# Minibinder variants against a Bacteroidota protein glutaminase domain-containing protein

The target is a protein glutaminase domain-containing protein from Bacteroidota.

Target sequence: MFFWNDIHNCEDRAEAISILLTHWQIPHFKAWVFSGYFLNRNMGSLKNKWNYHVAIMLPTLVGTVPSAMVLDPTHSDTLETIEHWANAVTLDAQSHHLVKQGHVYIFPVGPIRNENWHHRNRQNYKWTMQGLAGINGVSTKGKAAVTFNKFKIARTIKAFQLLQRSKPFSF

Starting minibinder sequence: MSLKEKVDAVIRKYEGMPETGAIYLSDWREVLAAYREELRRRGPGNPRARLEATVELVKFLWRFLPRMLRLIEKQ

In silico complex, binder last:
């Protein structure tokens, strides 16, 4: 098994995939899990030192009952219930955590006074492309560094748009 | 060979490669062809076939999206 050992970008990866699935008209949701430590310094951690983690949810049917299952390739290649998934990414049984469902780029929980989630959600496409370009914590030192990062983001956007146009299939 | 087996084979092909390695456009086109053929074979309205294709697509994208973007840039 390989992990895409880029554990810093789960929200960007999930958002980019969600943008593609939405464009391709493939129904989906997202599942979020937050560590107790992240929320209010409660005793609780996720695996890989994550403060939070996000994965794609897919609508399913269990018999005639509509349902949704989590697909998280970081640890499984099969669909899981949100409960099983959340427990699997939580460090241990004693670790407190919070589970949420939602389509937003950044789920509005945790230390709000230290986070500008409204700003990031309004510019979700911009921030997602920056994450995919590998420009986390973009340097503002010097105009040349800013200009170079803008070119990297622009190239990522062009490639992403080409991928969007290569629709895989239709339902 | 099943859709899952085809996707897993592409994953294994690139698993040991450097993180900067690209997935070639032909491999992506083969994966797309596999999704389309599976849906055609089982019926595009088949809910289980749709779900399985979506699972394999999301699995593939989750693992390879940044490499795919670098491949497209090389064009």
């Amino acid at each position: 098994m390989f992990f895409w050992n880029d554990i810093h970008n789960c929200e960007d990866r999930a958002e980019a995939i969600s943008i593609l699935l939405t464009h391709w008209q493939i129904p989906h949701f997202k599942a979020w899990v937050f560590s107790g430590y992240f929320l209010n310094r409660n005793m609780g951690s996720l695996k890989n030192k994550w403060n939070y983690h996000v994965a794609i949810m897919l609508p399913t049917l269990v018999g005639t009952v509509p349902s949704a299952m989590v697909l998280d390739p970081t640890h499984s290649d099969t669909l899981e219930t949100i409960e099983h998934w959340a427990n699997a990414v939580t460090l241990d049984a004693q670790s407190h955590h919070l589970v949420k469902q939602g389509h937003v780029y950044i789920f509005p929980v945790g230390p709000i006074r230290n986070e500008n989630w409204h700003h990031r959600n309004r510019q979700n496409y911009k921030w997602t492309m920056q994450g995919l370009a590998g420009i986390n914590g973009v340097s503002t030192k010097g105009k040349a560094a800013v200009t170079f990062n803008k070119f990297k983001i622009a190239r990522t956007i062009k490639a992403f748009q080409l991928l969007q146009r290569s629709k895989p299939f239709s339902f | 060979m099943s859709l899952k087996e085809k996707v897993d084979a592409v994953i294994r092909k690139y698993e040991g490669m450097p993180e900067t390695g690209a997935i070639y456009l032909s491999d992506w086109r083969e994966v797309l062809a596999a999704y389309r053929e599976e849906l055609r074979r089982r019926g595009p309205g088949n809910p289980r076939a749709r779900l399985e294709a979506t699972v394999e697509l999301v699995k593939f994208l989750w693992r390879f999206l940044p490499r795919m973007l670098r491949l497209i840039e090389k064009q």

Every structure and outcome here is a computed prediction, and none is a laboratory measurement.

## The end of helix 3 and the loop beyond it

Variant 1. With Lys59→Pro/Leu61→Tyr/Arg63→His installed, the binder is predicted to be far inferior to the starting design, which stays as the baseline. All three positions lie in binder helix 3. In the baseline, Lys59 rests against target Asp77, Leu61 sits among target Ile17, Leu20 and Trp24, and Arg63 hydrogen-bonds to the backbone of target Pro73. The variant cannot be placed reliably on the target. Proline may break the helix and tyrosine may crowd a nonpolar patch, but their effects cannot be separated here.

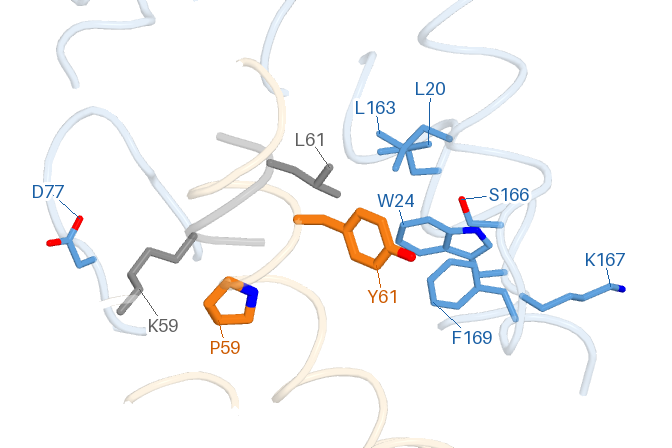
Leu61→Tyr and Lys59→Pro with target Leu20, Trp24, Asp77 and Phe169, showing old side chains in gray, new ones in orange and target residues in blue. In every panel, a dashed line is a polar contact in that particular model; only those that persist from model to model count as bonds in the text.

Variant 2. With Arg63→His alone in place, the modelled binder plausibly binds about as well as the baseline, and the change is not kept. Histidine loses the hydrogen bond and only grazes target Pro73. That bond therefore seems dispensable, which points to the other two changes as the likelier trouble in variant 1.

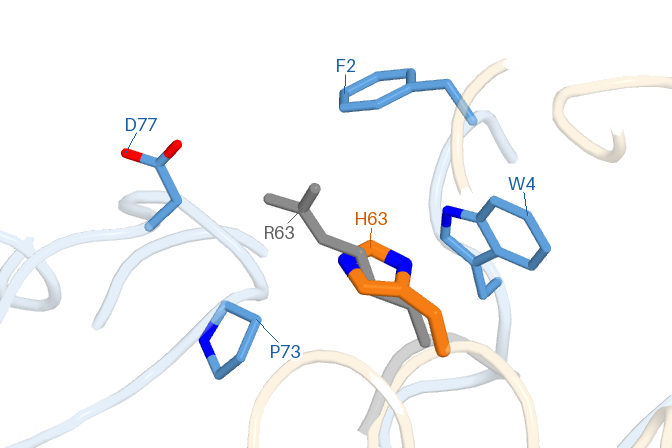
Arg63→His with target Phe2, Trp4, Pro73 and Asp77.

Variant 3. The model says Phe64→Trp leaves the interface about as strong as before, so the baseline stands. Neither ring makes a lasting target contact from this helix 3 position, which may explain why the larger one adds nothing. Elsewhere, binder Trp28 picks up target Trp24 and Ser166 while binder Thr54 leaves target Ile26.

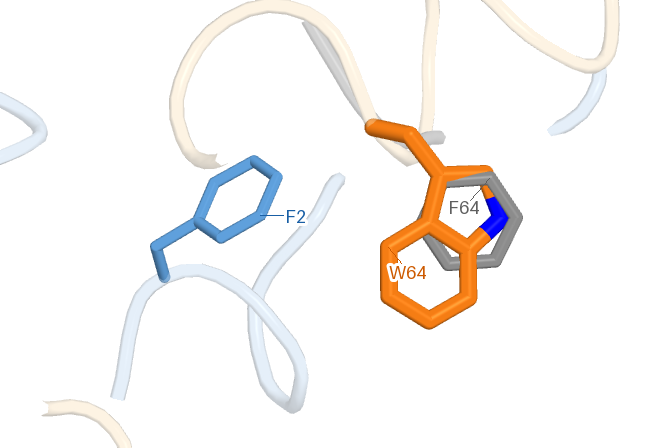
Phe64→Trp with target Phe2.

Variant 4. If the binder takes on Glu73→Phe, its engagement with the target is expected to be severely impaired. Glu73 lies in the binder's C-terminal loop, against target Arg155. Phenylalanine replaces its negative charge with a bulky nonpolar ring, and no dependable binding arrangement emerges. Either the lost charge or the added ring could be responsible, and the change is dropped.

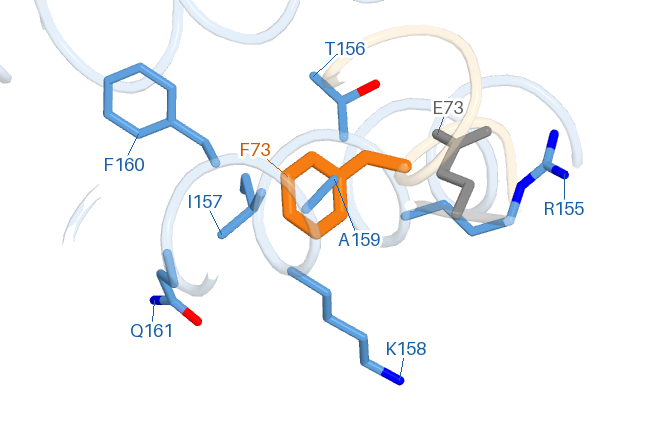
Glu73→Phe, overlaid on the baseline pose, with target residues Arg155 through Gln161.

## The nonpolar face and its margins

Variant 5. With Leu32→Gln/Leu61→Lys/Glu73→Asn installed, the design is predicted to be a much poorer binder and is set aside. Binder Lys61 abandons target Ile17 and Leu20, keeps Trp24, and hydrogen-bonds to target Ser166 and the Lys167 backbone. Binder position 32, in helix 2, moves from target Pro168 to Phe169, while binder Asn73 makes a backbone hydrogen bond with target Arg155.

The whole binder shifts, and its Arg36 loses its hydrogen bonds to the target backbone at Lys167 and Pro168. One reading is that the charged lysine turns away from a greasy site to find polar partners, although the other changes may contribute.

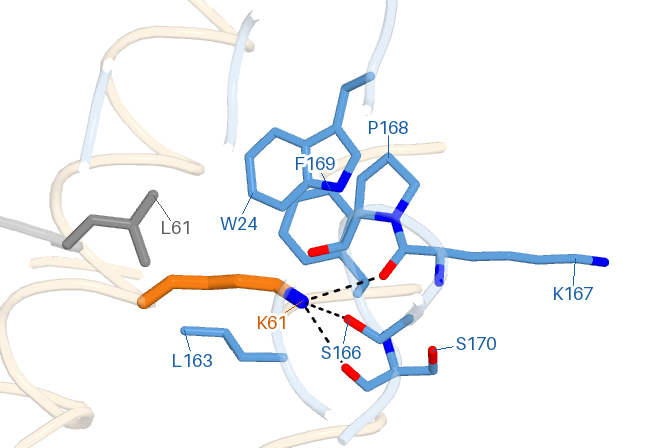
Leu61→Lys with target Trp24, Leu163, Ser166, Lys167 and Phe169.

Variant 6. With Leu32→Val in place, predicted binding is much the same, and the baseline keeps leucine. The shorter side chain still reaches target Pro168, so a smaller nonpolar residue appears sufficient. Binder Ile72 also loses its contacts with target Ala159, Leu162 and Leu163, suggesting that this exact placement of the C-terminal loop is not essential.

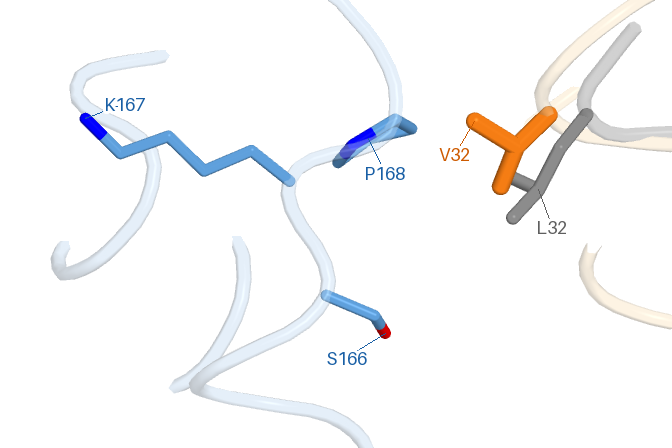
Leu32→Val with target Ser166, Lys167 and Pro168.

Variant 7. According to the model, Leu69→Ile leaves the interface intact without improving it, and it is not carried forward. This binder loop residue keeps target Ala159 and Phe160 and trades target Leu132 for Thr156. The two side chains match in size and differ in branching, and this surface seems to accept either.

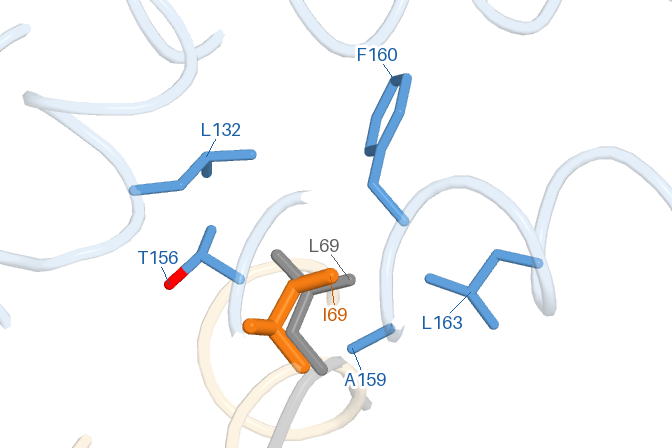
Leu69→Ile with target Leu132, Thr156, Ala159 and Phe160.

Variant 8. If the binder takes on Lys4→Pro/Arg50→Phe/Leu57→Lys, its predicted engagement is greatly impaired, and the baseline holds. Beforehand, Lys4 in binder helix 1 forms a salt bridge with target Asp77. In binder helix 3, Arg50 lies against target Phe171, and Leu57 nestles among target Trp24, Pro168 and Phe169. The variant has no trustworthy placement from which to read new contacts. Burying a lysine among those rings is plausibly costly, as is putting proline in a helix, but no change is tested alone.

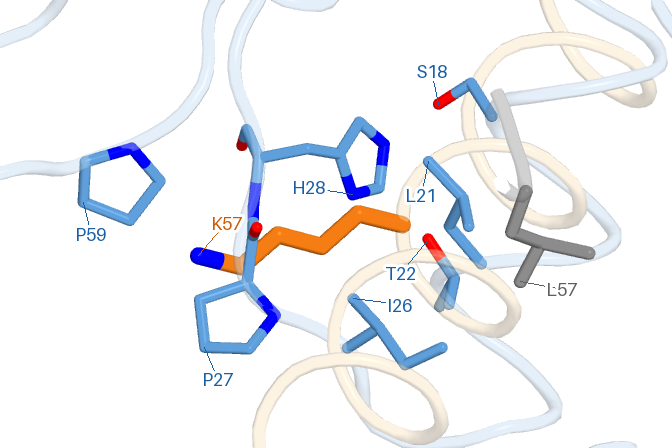
Leu57→Lys, overlaid on the baseline pose, with target Leu21, Thr22, Ile26 and Pro59.

Variant 9. With Ile11→Leu/Glu15→Asp/Glu73→Ser installed, the binder is computed to be equivalent, and none of the changes is kept. Positions 11 and 15 of binder helix 1 have no persistent target partner before or after. Serine at binder position 73 gives up the contact with target Arg155. Because the glutamate can be spared here, the loss in variant 4 more likely comes from introducing phenylalanine than from removing the charge.

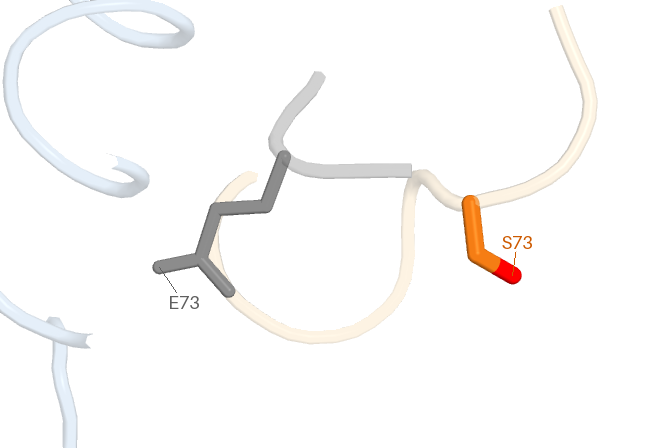
Glu73→Ser, with the baseline binder overlaid on the variant's pose and no target residue near enough to draw.

Variant 10. With Val55→Ile in place, the modelled binder plausibly binds better, and this variant becomes the baseline. From binder helix 3, both residues touch target Leu71 and Leu79. Isoleucine keeps valine's branching and adds one carbon, so it may fill the space between the leucines more snugly. Contacts also rearrange farther away: binder Pro44 replaces Arg50 against target Phe171, and binder Ala53 and Leu57 leave target Phe169.

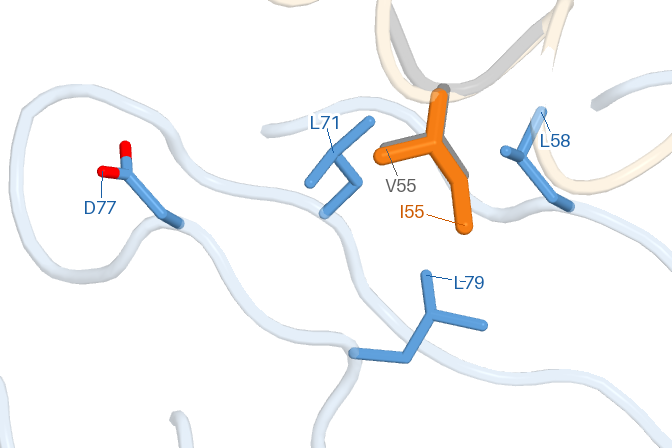
Val55→Ile with target Leu58, Leu71, Asp77 and Leu79.

## Charged residues at the rim

Variant 11. The model says Arg40→Val neither strengthens nor weakens the interface, so the Ile55 baseline stands. Arg40 of binder helix 2 leans on target Phe171, whereas valine merely brushes target Phe169. Binder Pro44 gains target Phe169, and binder Arg70 gains a hydrogen bond to target Asn136. The original contact seems either minor or easily offset.

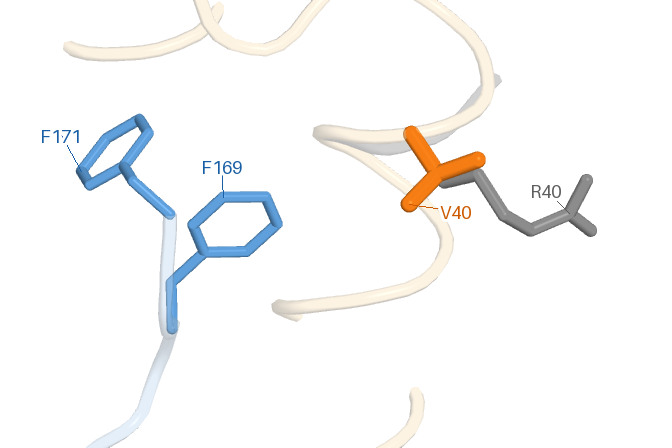
Arg40→Val with target Phe169 and Phe171.

Variant 12. If the binder takes on Arg70→His, its engagement is expected to be preserved, with no gain to carry forward. The baseline arginine, in the C-terminal loop, has no regular target partner. Histidine both touches and hydrogen-bonds to target Asn136. A hydrogen bond at the rim competes with water, which may be why it brings no clear benefit.

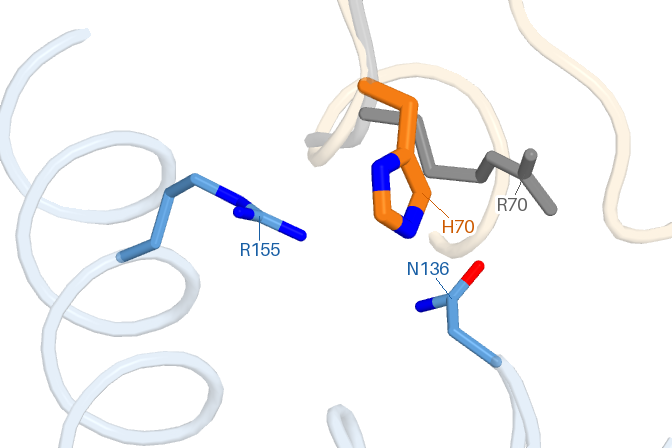
Arg70→His with target Asn136 and Arg155.

Variant 13. With Glu19→Arg installed, the binder is predicted to be inferior, and glutamate stays. In the loop after binder helix 1, Glu19 rests on target Trp4, while arginine instead forms a salt bridge with target Asp6. Elsewhere, binder Tyr35 loses target Pro168, and binder Ala53 and Leu57 regain target Phe169. The new charge pair looks favorable, and the contacts do not explain the decline.

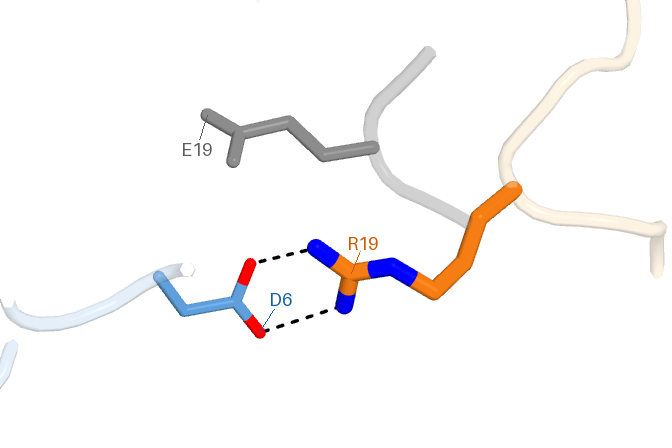
Glu19→Arg with target Asp6, the baseline binder overlaid on the variant's pose.

## The packing faces of helices 2 and 3

Variant 14. With Leu61→Asn in place, predicted binding is far worse, and the change is discarded. The baseline leucine fits against target Ile17, Leu20 and Trp24, but with asparagine the model cannot settle on a bound arrangement. A shorter, polar amide probably covers this patch poorly and sheds water without finding good hydrogen-bond partners. This single change shows that binder position 61 is sensitive in its own right, and makes it a likely contributor in variants 1 and 5.

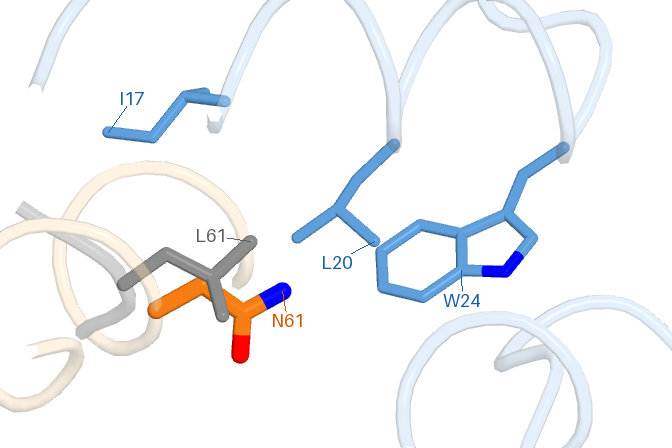
Leu61→Asn, overlaid on the baseline pose, with target Ile17, Leu20 and Trp24.

Variant 15. The model finds that Ile23→Gly/Ile55→Val/Glu73→Ala weakens the interface, so the baseline is unchanged. Binder loop position 23 makes no lasting contact in either form. Binder Ala73 reaches target Arg155, which Glu73 no longer holds in this baseline, and binder Val55 still meets target Leu71 and Leu79. The decline is consistent with undoing variant 10, though glycine may also loosen its loop.

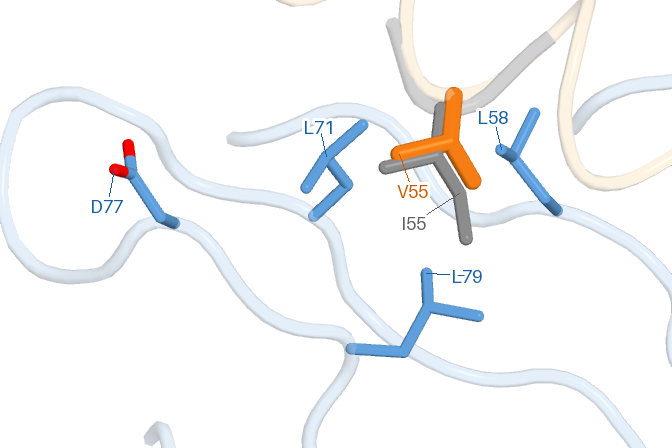
Ile55→Val with target Leu58, Leu71, Asp77 and Leu79.

Variant 16. If the binder takes on Tyr35→Leu/Arg63→His/Gln75→Asp, its engagement is predicted to be enhanced, and all three changes join the baseline. In binder helix 2, Tyr35 spans target Pro168 and Phe169, whereas leucine touches only Phe169. Binder position 63 skims target Pro73 both before and after, and position 75 has no consistent partner either way.

The binder shifts, restoring its Lys4 salt bridge with target Asp77, its Arg50 contact with target Phe171 and its Ala53 contact with target Phe169. Its Thr54 leaves target Ile26 and its Leu69 leaves target Leu132. The smaller residue at position 35 may let the helices seat differently. Arg63→His was neutral on the starting design, but the gain cannot be assigned to any one change.

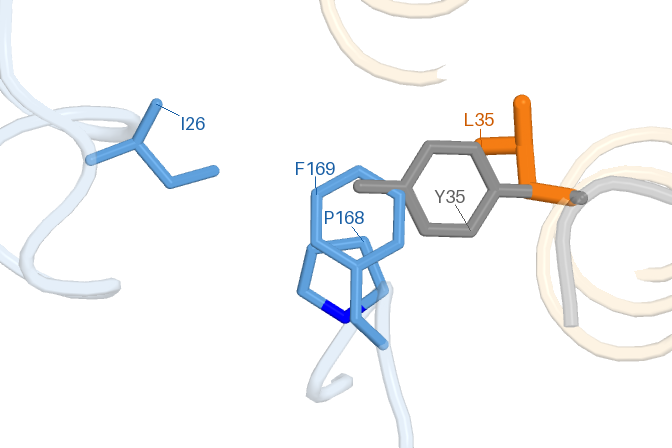
Tyr35→Leu with target Ile26, Pro168 and Phe169.

## The whole interface

The best design is variant 16, which carries Tyr35→Leu/Val55→Ile/Arg63→His/Gln75→Asp. It is predicted to bind far better than the starting design, and its interface is modelled with confidence.

Final sequence: MSLKEKVDAVIRKYEGMPETGAIYLSDWREVLAALREELRRRGPGNPRARLEATIELVKFLWHFLPRMLRLIEKD

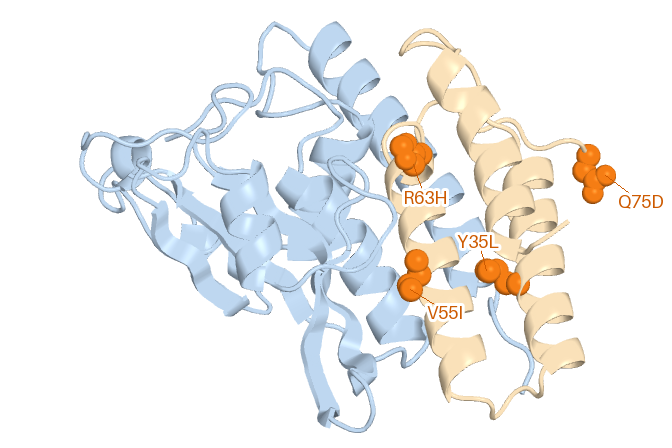
The final complex, with the target in pale blue, the binder in pale orange and the side chains that differ from the start as orange spheres.

The predictions favor a continuous nonpolar face on binder helix 3. Leucine suits position 61, against target Ile17, Leu20 and Trp24, and isoleucine is preferred to valine at position 55, against target Leu71 and Leu79. Binder Leu51, Leu57, Val58 and Trp62 complete this face, with the tryptophan reaching target Arg13, Ile17 and Pro73. Their importance is inferred from contacts, since none is changed alone.

Binder helix 2 holds the target's C-terminal loop. Here the predictions accept leucine or valine at position 32, beside target Pro168. The best design also sets binder Leu35 and Leu39 on target Phe169, while binder Arg36 hydrogen-bonds to the loop's backbone.

The predictions disfavor asparagine at binder position 61, phenylalanine at 73 and arginine at 19. Combined changes also cast doubt on lysine or tyrosine at 61, lysine at 57 and proline within the helices. The single changes that add a polar contact at the rim bring no predicted gain, so the modelled preference is for closely fitting nonpolar side chains on intact helices.